Editing a minibinder against the head-to-tail stopper

The target was the head-to-tail stopper, with this sequence: MLKPPMNNDVIIFVDTGQKDRNGRPITTPVESKGRVRFKTNSVKTPEGTVVSTTTMIDLPHDAPIDFYNEISYVHPSNNKVYKGKIETIDDATNFAGNRIFYRTVTLA

The starting binder had this sequence: SELEDLIIKLLKDPTDENGKKLVDYVKKNVDKEEGMELIEKLYKKANVKDDFSKDLFIRVIMDIEDN

Predicted structure:
Amino acid sequence: MLKPPMNNDVIIFVDTGQKDRNGRPITTPVESKGRVRFKTNSVKTPEGTVVSTTTMIDLPHDAPIDFYNEISYVHPSNNKVYKGKIETIDDATNFAGNRIFYRTVTLA
Amino acid sequence: SELEDLIIKLLKDPTDENGKKLVDYVKKNVDKEEGMELIEKLYKKANVKDDFSKDLFIRVIMDIEDN
């Protein structure tokens, strides 16, 4: 609670800035610690209620992340490896705003 | 006490401004570890459910510890 316990293993796929012969970005895997959390959303439709879950990961302040890069994690309910693209990045800072304490991403 | 009042204010009105006031007060006027202990105690007693408030209190503690 007062400090996010970063006990989950994640892999951040860092863009190298290079592309393969098909024009796809070449990435390198970087191991990191993080805290995997899930936020449940529900939306009512004519067919019924649709429930979706947003994956959030708290990461160290120096995590090498960027929008749309991929992160893989182990889902705690089934121990399977999942991968998602970073959709948002929120930095938790001191109140002067000049120091990042940790970073939180949401995955698409 | 003034420290308790600032903590209660942050619990009731969770804003960056009130978080900064609490941090600044502790850094200037209170033993760092005693201040953090009281903040944690009152935070736990209040049983905060709101994610925004939880994150504010984490930032308060980390800001105090950072120096």
């Amino acid at each position: 609670m007062l400090k996010p316990p970063m006990n989950n293993d994640v892999i951040i796929f860092v863009d190298t800035g290079q592309k393969d012969r098909n024009g796809r970005p070449i990435t390198t895997p970087v191991e990191s610690k993080g805290r995997v959390r899930f936020k449940t959303n529900s939306v009512k439709t004519p067919e019924g209620t649709v429930v979706s879950t947003t994956t959030m990961i708290d990461l160290p302040h120096d995590a090498p992340i960027d929008f749309y890069n991929e992160i893989s994690y182990v889902h705690p309910s089934n121990n399977k490896v999942y991968k998602g693209k970073i959709e948002t990045i929120d930095d938790a800072t001191n109140f002067a705003g000049n120091r990042i304490f940790y970073r939180t991403v949401t995955l698409a | 006490s003034e420290l308790e009042d600032l903590i209660i204010k942050l619990l009731k009105d969770p804003t960056d401004e009130n978080g900064k006031k609490l941090v600044d007060y502790v850094k200037k006027n209170v033993d760092k570890e005693e201040g953090m202990e009281l903040i944690e105690k009152l935070y736990k007693k209040a049983n905060v459910k709101d994610d925004f408030s939880k994150d504010l209190f984490i930032r308060v503690i980390m800001d105090i510890e950072d120096n």

All structures and outcomes here were computed, so any judgement of binding is a prediction untested by experiment.

The first step made R59Y and M62D in the binder's fourth helix. The starting design had no reliable placement on the target, so neither old residue had contacts to assign. The variant was disfavored by the calculation. It could not be placed reliably either, which left no structural explanation, and the starting design stayed as the template, the best design so far and the base for further edits.

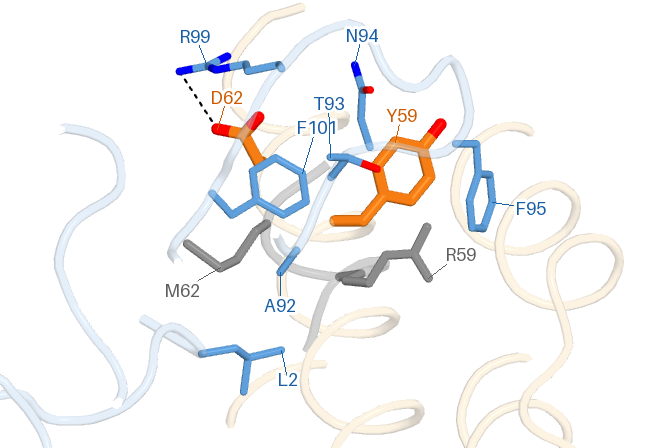
R59Y and M62D are shown with target L2, A92 to F95, R99 and F101, with old side chains gray, new ones orange and target residues blue. Each close-up shows one of several predicted models, with close polar atoms joined by dashes; the text goes by what most predictions agree on, which may be fewer bonds.

Next came N47G, in a binder loop, and D55H, in the fourth helix, again with no earlier contacts to go on. This design was expected to be a stronger binder and became the template. It had a defined pose, in which H55 hydrogen-bonded to target R37 and Y102 and lay against the tyrosine ring. G47 made no lasting contact, though glycine may have eased the turn into the helix. Either edit could have been responsible.

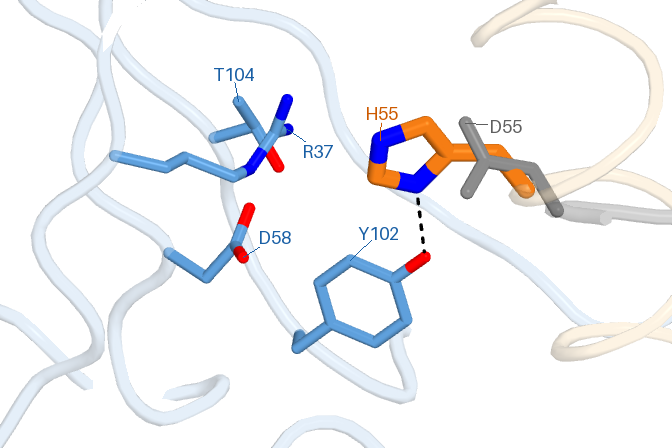
D55H is shown with target R37, D58, Y102 and T104.

Y43Q and D66L were then made together. Binder Y43, in the third helix, had rested on target L2, while D66 had touched target F101 and formed a salt bridge with R99. The pair was expected to give a weaker binder and was dropped. The pose became uncertain, plausibly because one edit took an aromatic surface from a leucine and the other took a countercharge from an arginine.

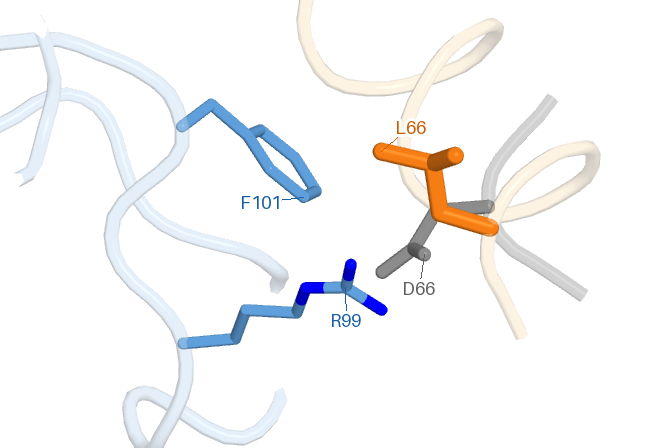
D66L is shown with target R99 and F101.

The following step combined G19M, E40L and I58L. Binder G19 had grazed target F95, E40 had lain against target M1 and L2 with a hydrogen bond to the M1 backbone, and I58 had met target L2, P4 and Y102. The calculation strongly disfavored the combination, and no dependable pose remained. Crowding near F95, the lost hydrogen bond or the altered branching at 58 might each have contributed.

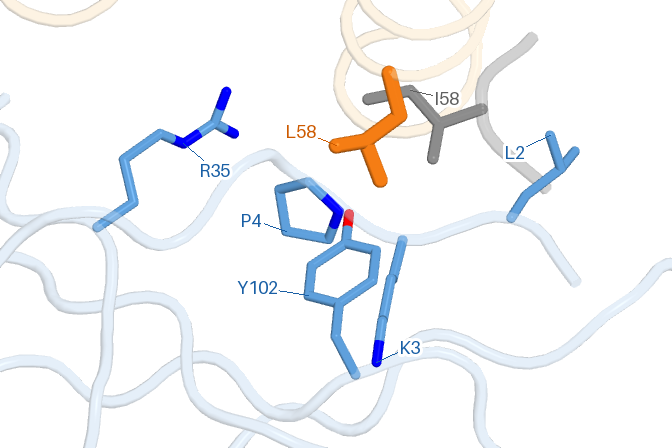
I58L appears among target L2, K3, P4, R35 and Y102.

H55D and E65D replaced the histidine bonded to target R37 and Y102 and shortened the glutamate paired with target K3. Predicted binding was about the same, and the template was kept. D55 formed a salt bridge with target R35, D65 touched target M1, and binder I61 settled against M1 and L2, while binder M62 lost K3. Histidine was therefore not indispensable at 55 in this setting, which suggested that G47 may have had a share in the earlier gain.

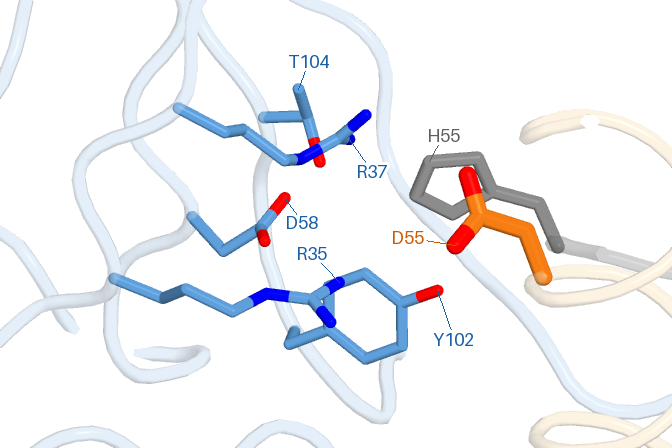
H55D is shown with target R35, R37, D58, Y102 and T104.

H55W, made alone, put tryptophan in place of that same histidine beside target R37 and Y102. The result was expected to be a much weaker binder, and it had no settled pose. Since both histidine and aspartate had been accommodated here, the likeliest reading was that this polar site suited a compact hydrogen-bonding group and had little room for an indole.

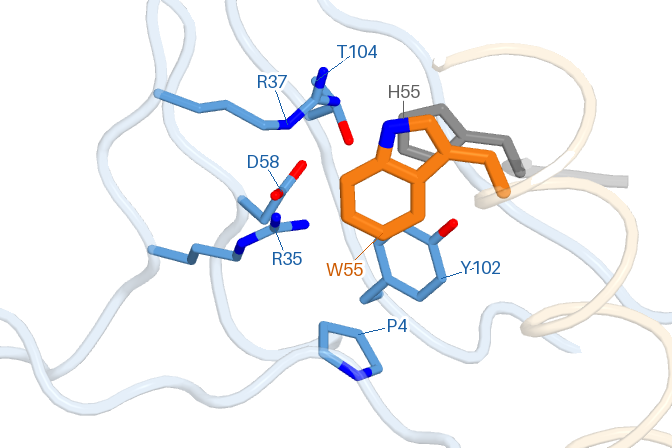
H55W is shown with target P4, R35, R37, D58, Y102 and T104.

Y43I exchanged the binder tyrosine lying on target L2 for a branched aliphatic residue. It was strongly disfavored by the calculation, and the binder could no longer be placed with confidence. Hydrophobicity alone was apparently not enough: isoleucine is shorter, lacks a flat face and may not have reached the leucine as the ring did.

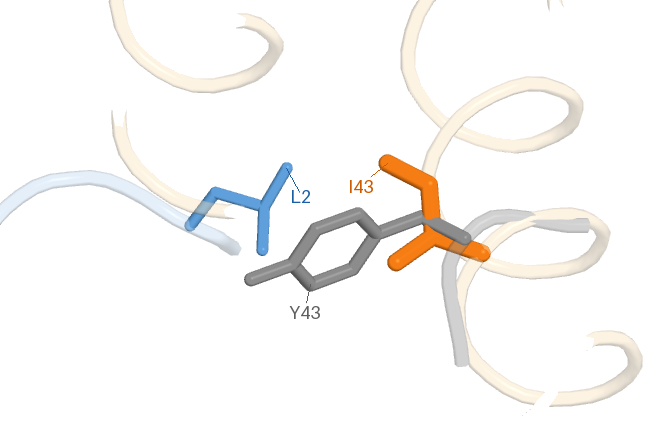
Y43I, laid onto the template's pose, is shown with target L2.

D63I changed a fourth-helix aspartate that had touched target N94, F95 and F101 and hydrogen-bonded to the F95 backbone. A much weaker binder was predicted, with no trustworthy pose. Although the neighbouring phenylalanines made the site look hydrophobic, isoleucine cannot accept a hydrogen bond, and it would probably have left the backbone of this target loop without a partner.

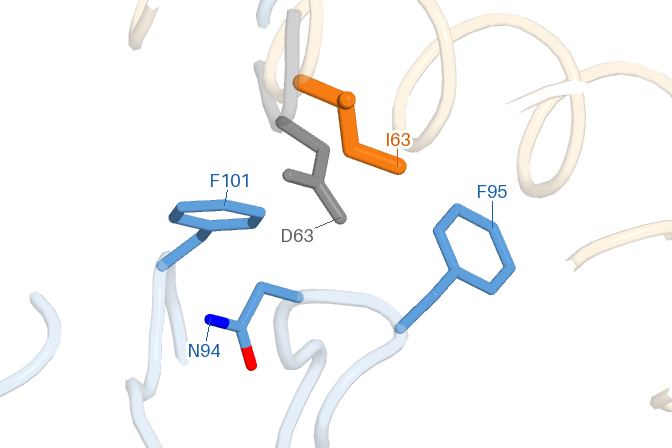
D63I, superposed on the template's pose, is shown with target N94, F95 and F101.

I58Q was paired with V60I. Binder I58 had contacted target L2, P4 and Y102, and V60 had sat against target F95. The calculation disfavored the variant and gave it no clear placement. A polar amide seemed a poor match for the largely nonpolar patch around 58, although the extra methyl group at 60 could also have crowded F95.

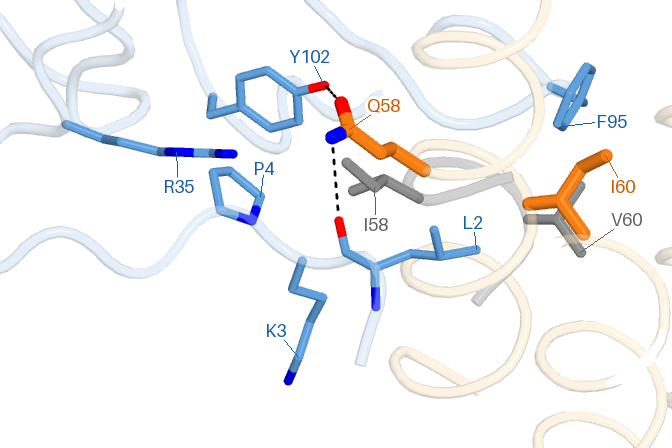
I58Q and V60I are shown with target L2, K3, P4, R35, F95 and Y102.

The next step brought E40R, I61W and D63Q. Binder E40 and D63 had hydrogen-bonded to the target backbone at M1 and F95 respectively, and I61 had only brushed target M1 and L2. This design was expected to be a far weaker binder. Its pose was undefined, perhaps because both backbone bonds were disturbed at once, or because tryptophan was too large beside the target's N-terminus.

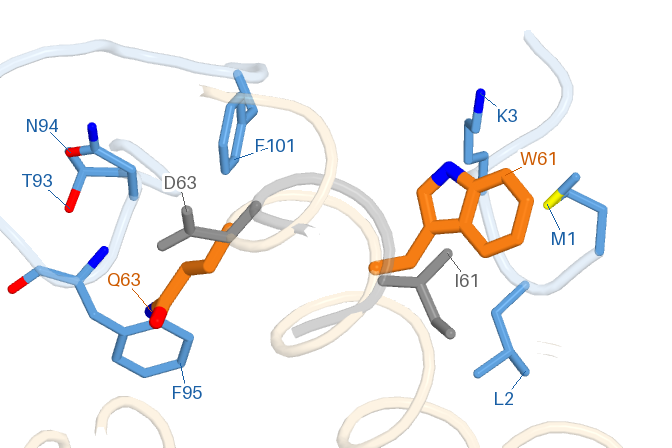
D63Q and I61W, laid onto the template's pose, appear with target M1 to K3, T93 to F95 and F101.

E40Q by itself removed the charge from the glutamate that had touched target M1 and L2 and bonded to the M1 backbone. The calculation showed no real preference, so the template stood. Q40 kept the contact with L2 but not those with M1. Neither the charge nor that hydrogen bond seemed essential, at least when a polar side chain of similar size remained.

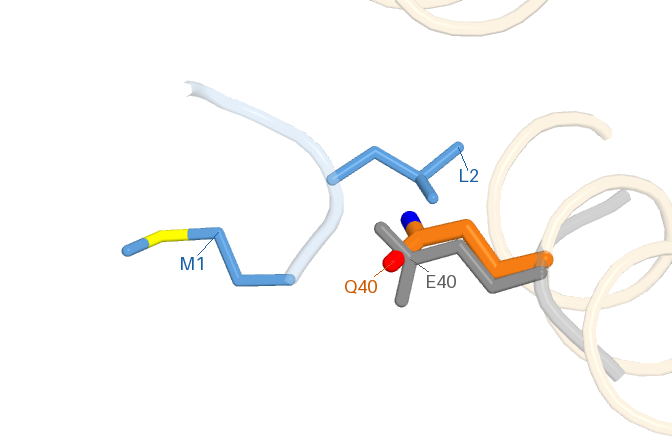
E40Q is shown with target M1 and L2.

D16E, K44Y and E65A were spread over the second, third and fourth helices. Binder D16 had touched target F95, K44 had no consistent partner, and E65 had formed the salt bridge with target K3. The design was expected to be a much stronger binder, and all three edits entered the template. E16 stayed on F95, Y44 reached target L2 and A65 met target M1. Binder M36 also gained M1 and I61 closed on L2, while M62 lost K3. A fuller hydrophobic wrapping of the target's N-terminus probably outweighed the lost salt bridge, though no single edit could be credited.

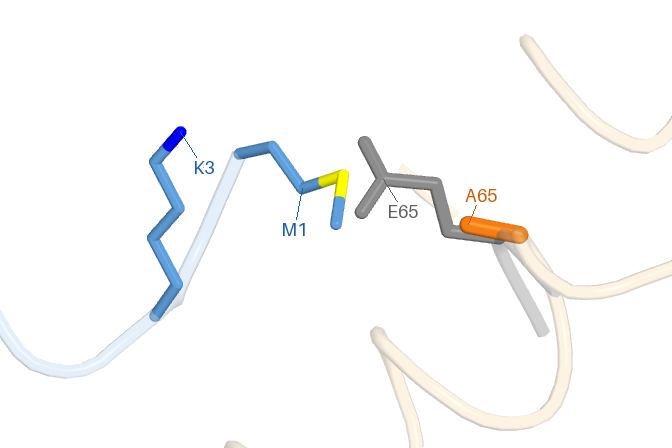
E65A is shown with target M1 and K3.

On this template, M36Y and D51H altered the methionine touching target M1 and the aspartate paired with target R37. They were strongly disfavored by the calculation, and the pose was no longer reliable. Histidine would not be expected to sustain the salt bridge, and a rigid tyrosine may have fitted against M1 less well than a flexible methionine.

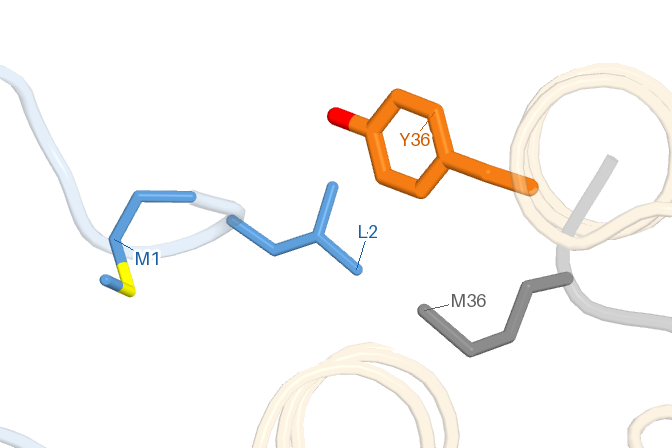
M36Y is shown with target M1 and L2.

G19E, M36K and F57R each introduced a charge. Binder G19 and F57 had made only glancing contact with target F95 and L2 respectively, and M36 had lain on target M1. The variant was expected to be a much weaker binder and found no firm placement. Charges beside nonpolar target residues were a likely cost, and losing F57 may also have unsettled the binder's own core.

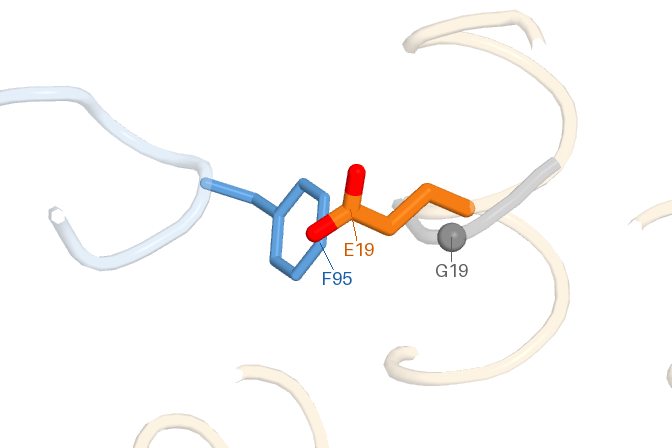
G19E, laid onto the template's pose, is shown with target F95.

L56E replaced a fourth-helix leucine that had pressed against target F95. The calculation strongly disfavored this single edit and returned no convincing pose. The leucine had formed part of the nonpolar surface around the phenyl ring, where a carboxylate would presumably have had to shed water with little in return.

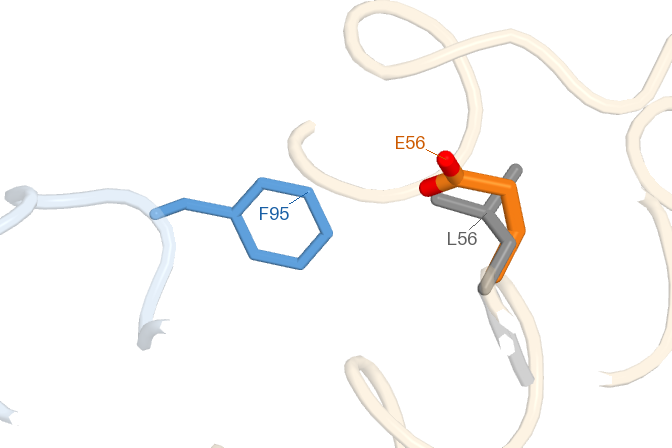
L56E is shown with target F95.

E16Y and D66E followed. Binder E16 had touched target F95, and D66 had contacted target F101 while pairing with R99. A much weaker binder was predicted, with no assignable contacts. The charge at 66 was preserved, so the trouble may have lain in the longer reach of glutamate, in the bulk of tyrosine beside F95, or in both.

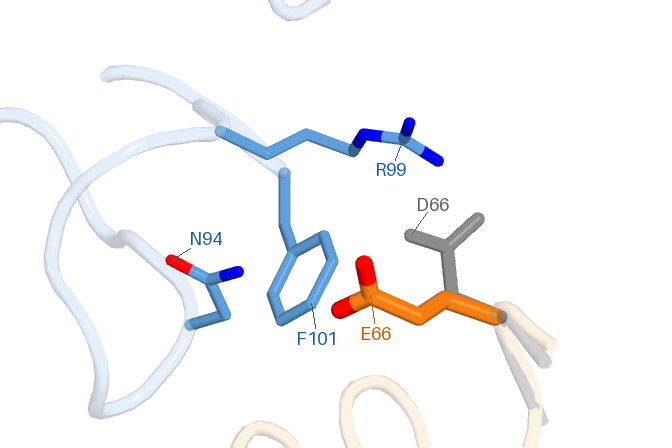
D66E is shown with target N94, R99 and F101.

Another step combined E16W, M36L and D63Q. Binder E16 had lain beside target F95, M36 against target M1, and D63 among target N94, F95 and F101, bonded to the F95 backbone. The set was strongly disfavored and lacked a secure pose. This agreed with the other losses of D63, but the tryptophan or the shorter leucine could have contributed as well.

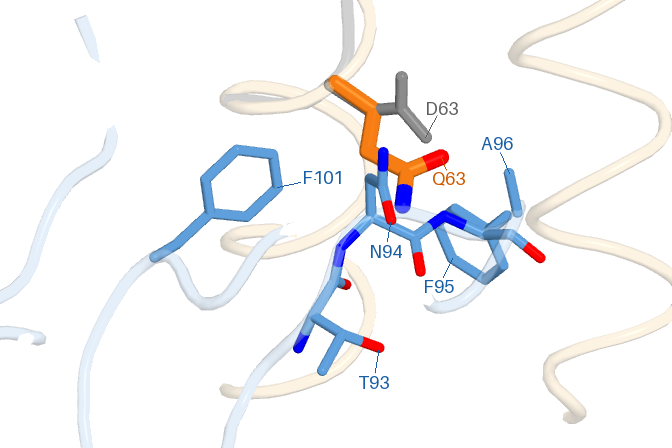
D63Q, superposed on the template's pose, is shown with target T93 to A96 and F101.

I58F enlarged the isoleucine that, in this template, touched target L2 and Y102. It was favored by the calculation and carried forward. F58 kept both contacts and extended to target K3 and P4. Binder H55 gained a hydrogen bond to target R35, although binder K54 came close to that like-charged arginine and A65 lost target M1. The ring probably filled the space between the target's N-terminal segment and Y102 more completely.

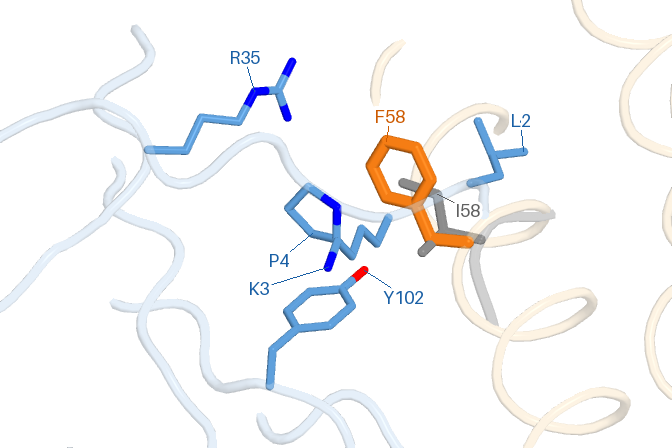
I58F is shown with target L2, K3, P4, R35 and Y102.

That design was the best of the run. It carried D16E, K44Y, N47G, D55H, I58F and E65A, had a confidently modelled interface, and was expected to be a much stronger binder than the start. Its sequence was: SELEDLIIKLLKDPTEENGKKLVDYVKKNVDKEEGMELIEKLYYKAGVKDDFSKHLFFRVIMDIADN

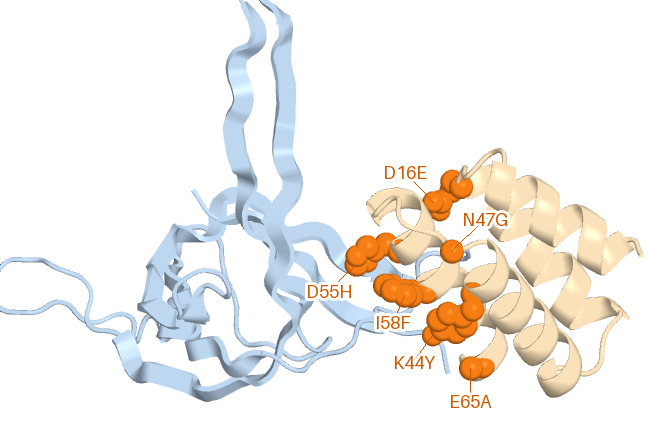
The whole final complex is shown with the target pale blue, the binder pale orange and the side chains that differ from the start as orange spheres.

Taken together, the predictions favored nonpolar cover for two parts of the target. Its N-terminal M1 and L2 were enclosed by binder M36, Y43, Y44, F58 and I61, with an aromatic ring preferred over isoleucine at both 43 and 58, and either glutamate or glutamine accepted at 40. Target F95 was held by binder V23, L56 and V60 together with E16, K20 and R59. Between these patches, binder M62 lay against target K3, F101 and Y102.

Alongside that packing, the predictions favored compact polar side chains. The clearest case was binder D63, bonded to the target's F95 backbone, while histidine or aspartate at 55 suited the target's R35 and R37 region. Binder D51 and D66 paired with target R37 and R99, though they were edited only in company with other positions. Glycine at 47 was present in every confidently placed design. The edits most clearly to avoid were a charge at 56, a bulky ring at 55, a shorter aliphatic residue at 43 and a hydrophobic replacement for the aspartate at 63.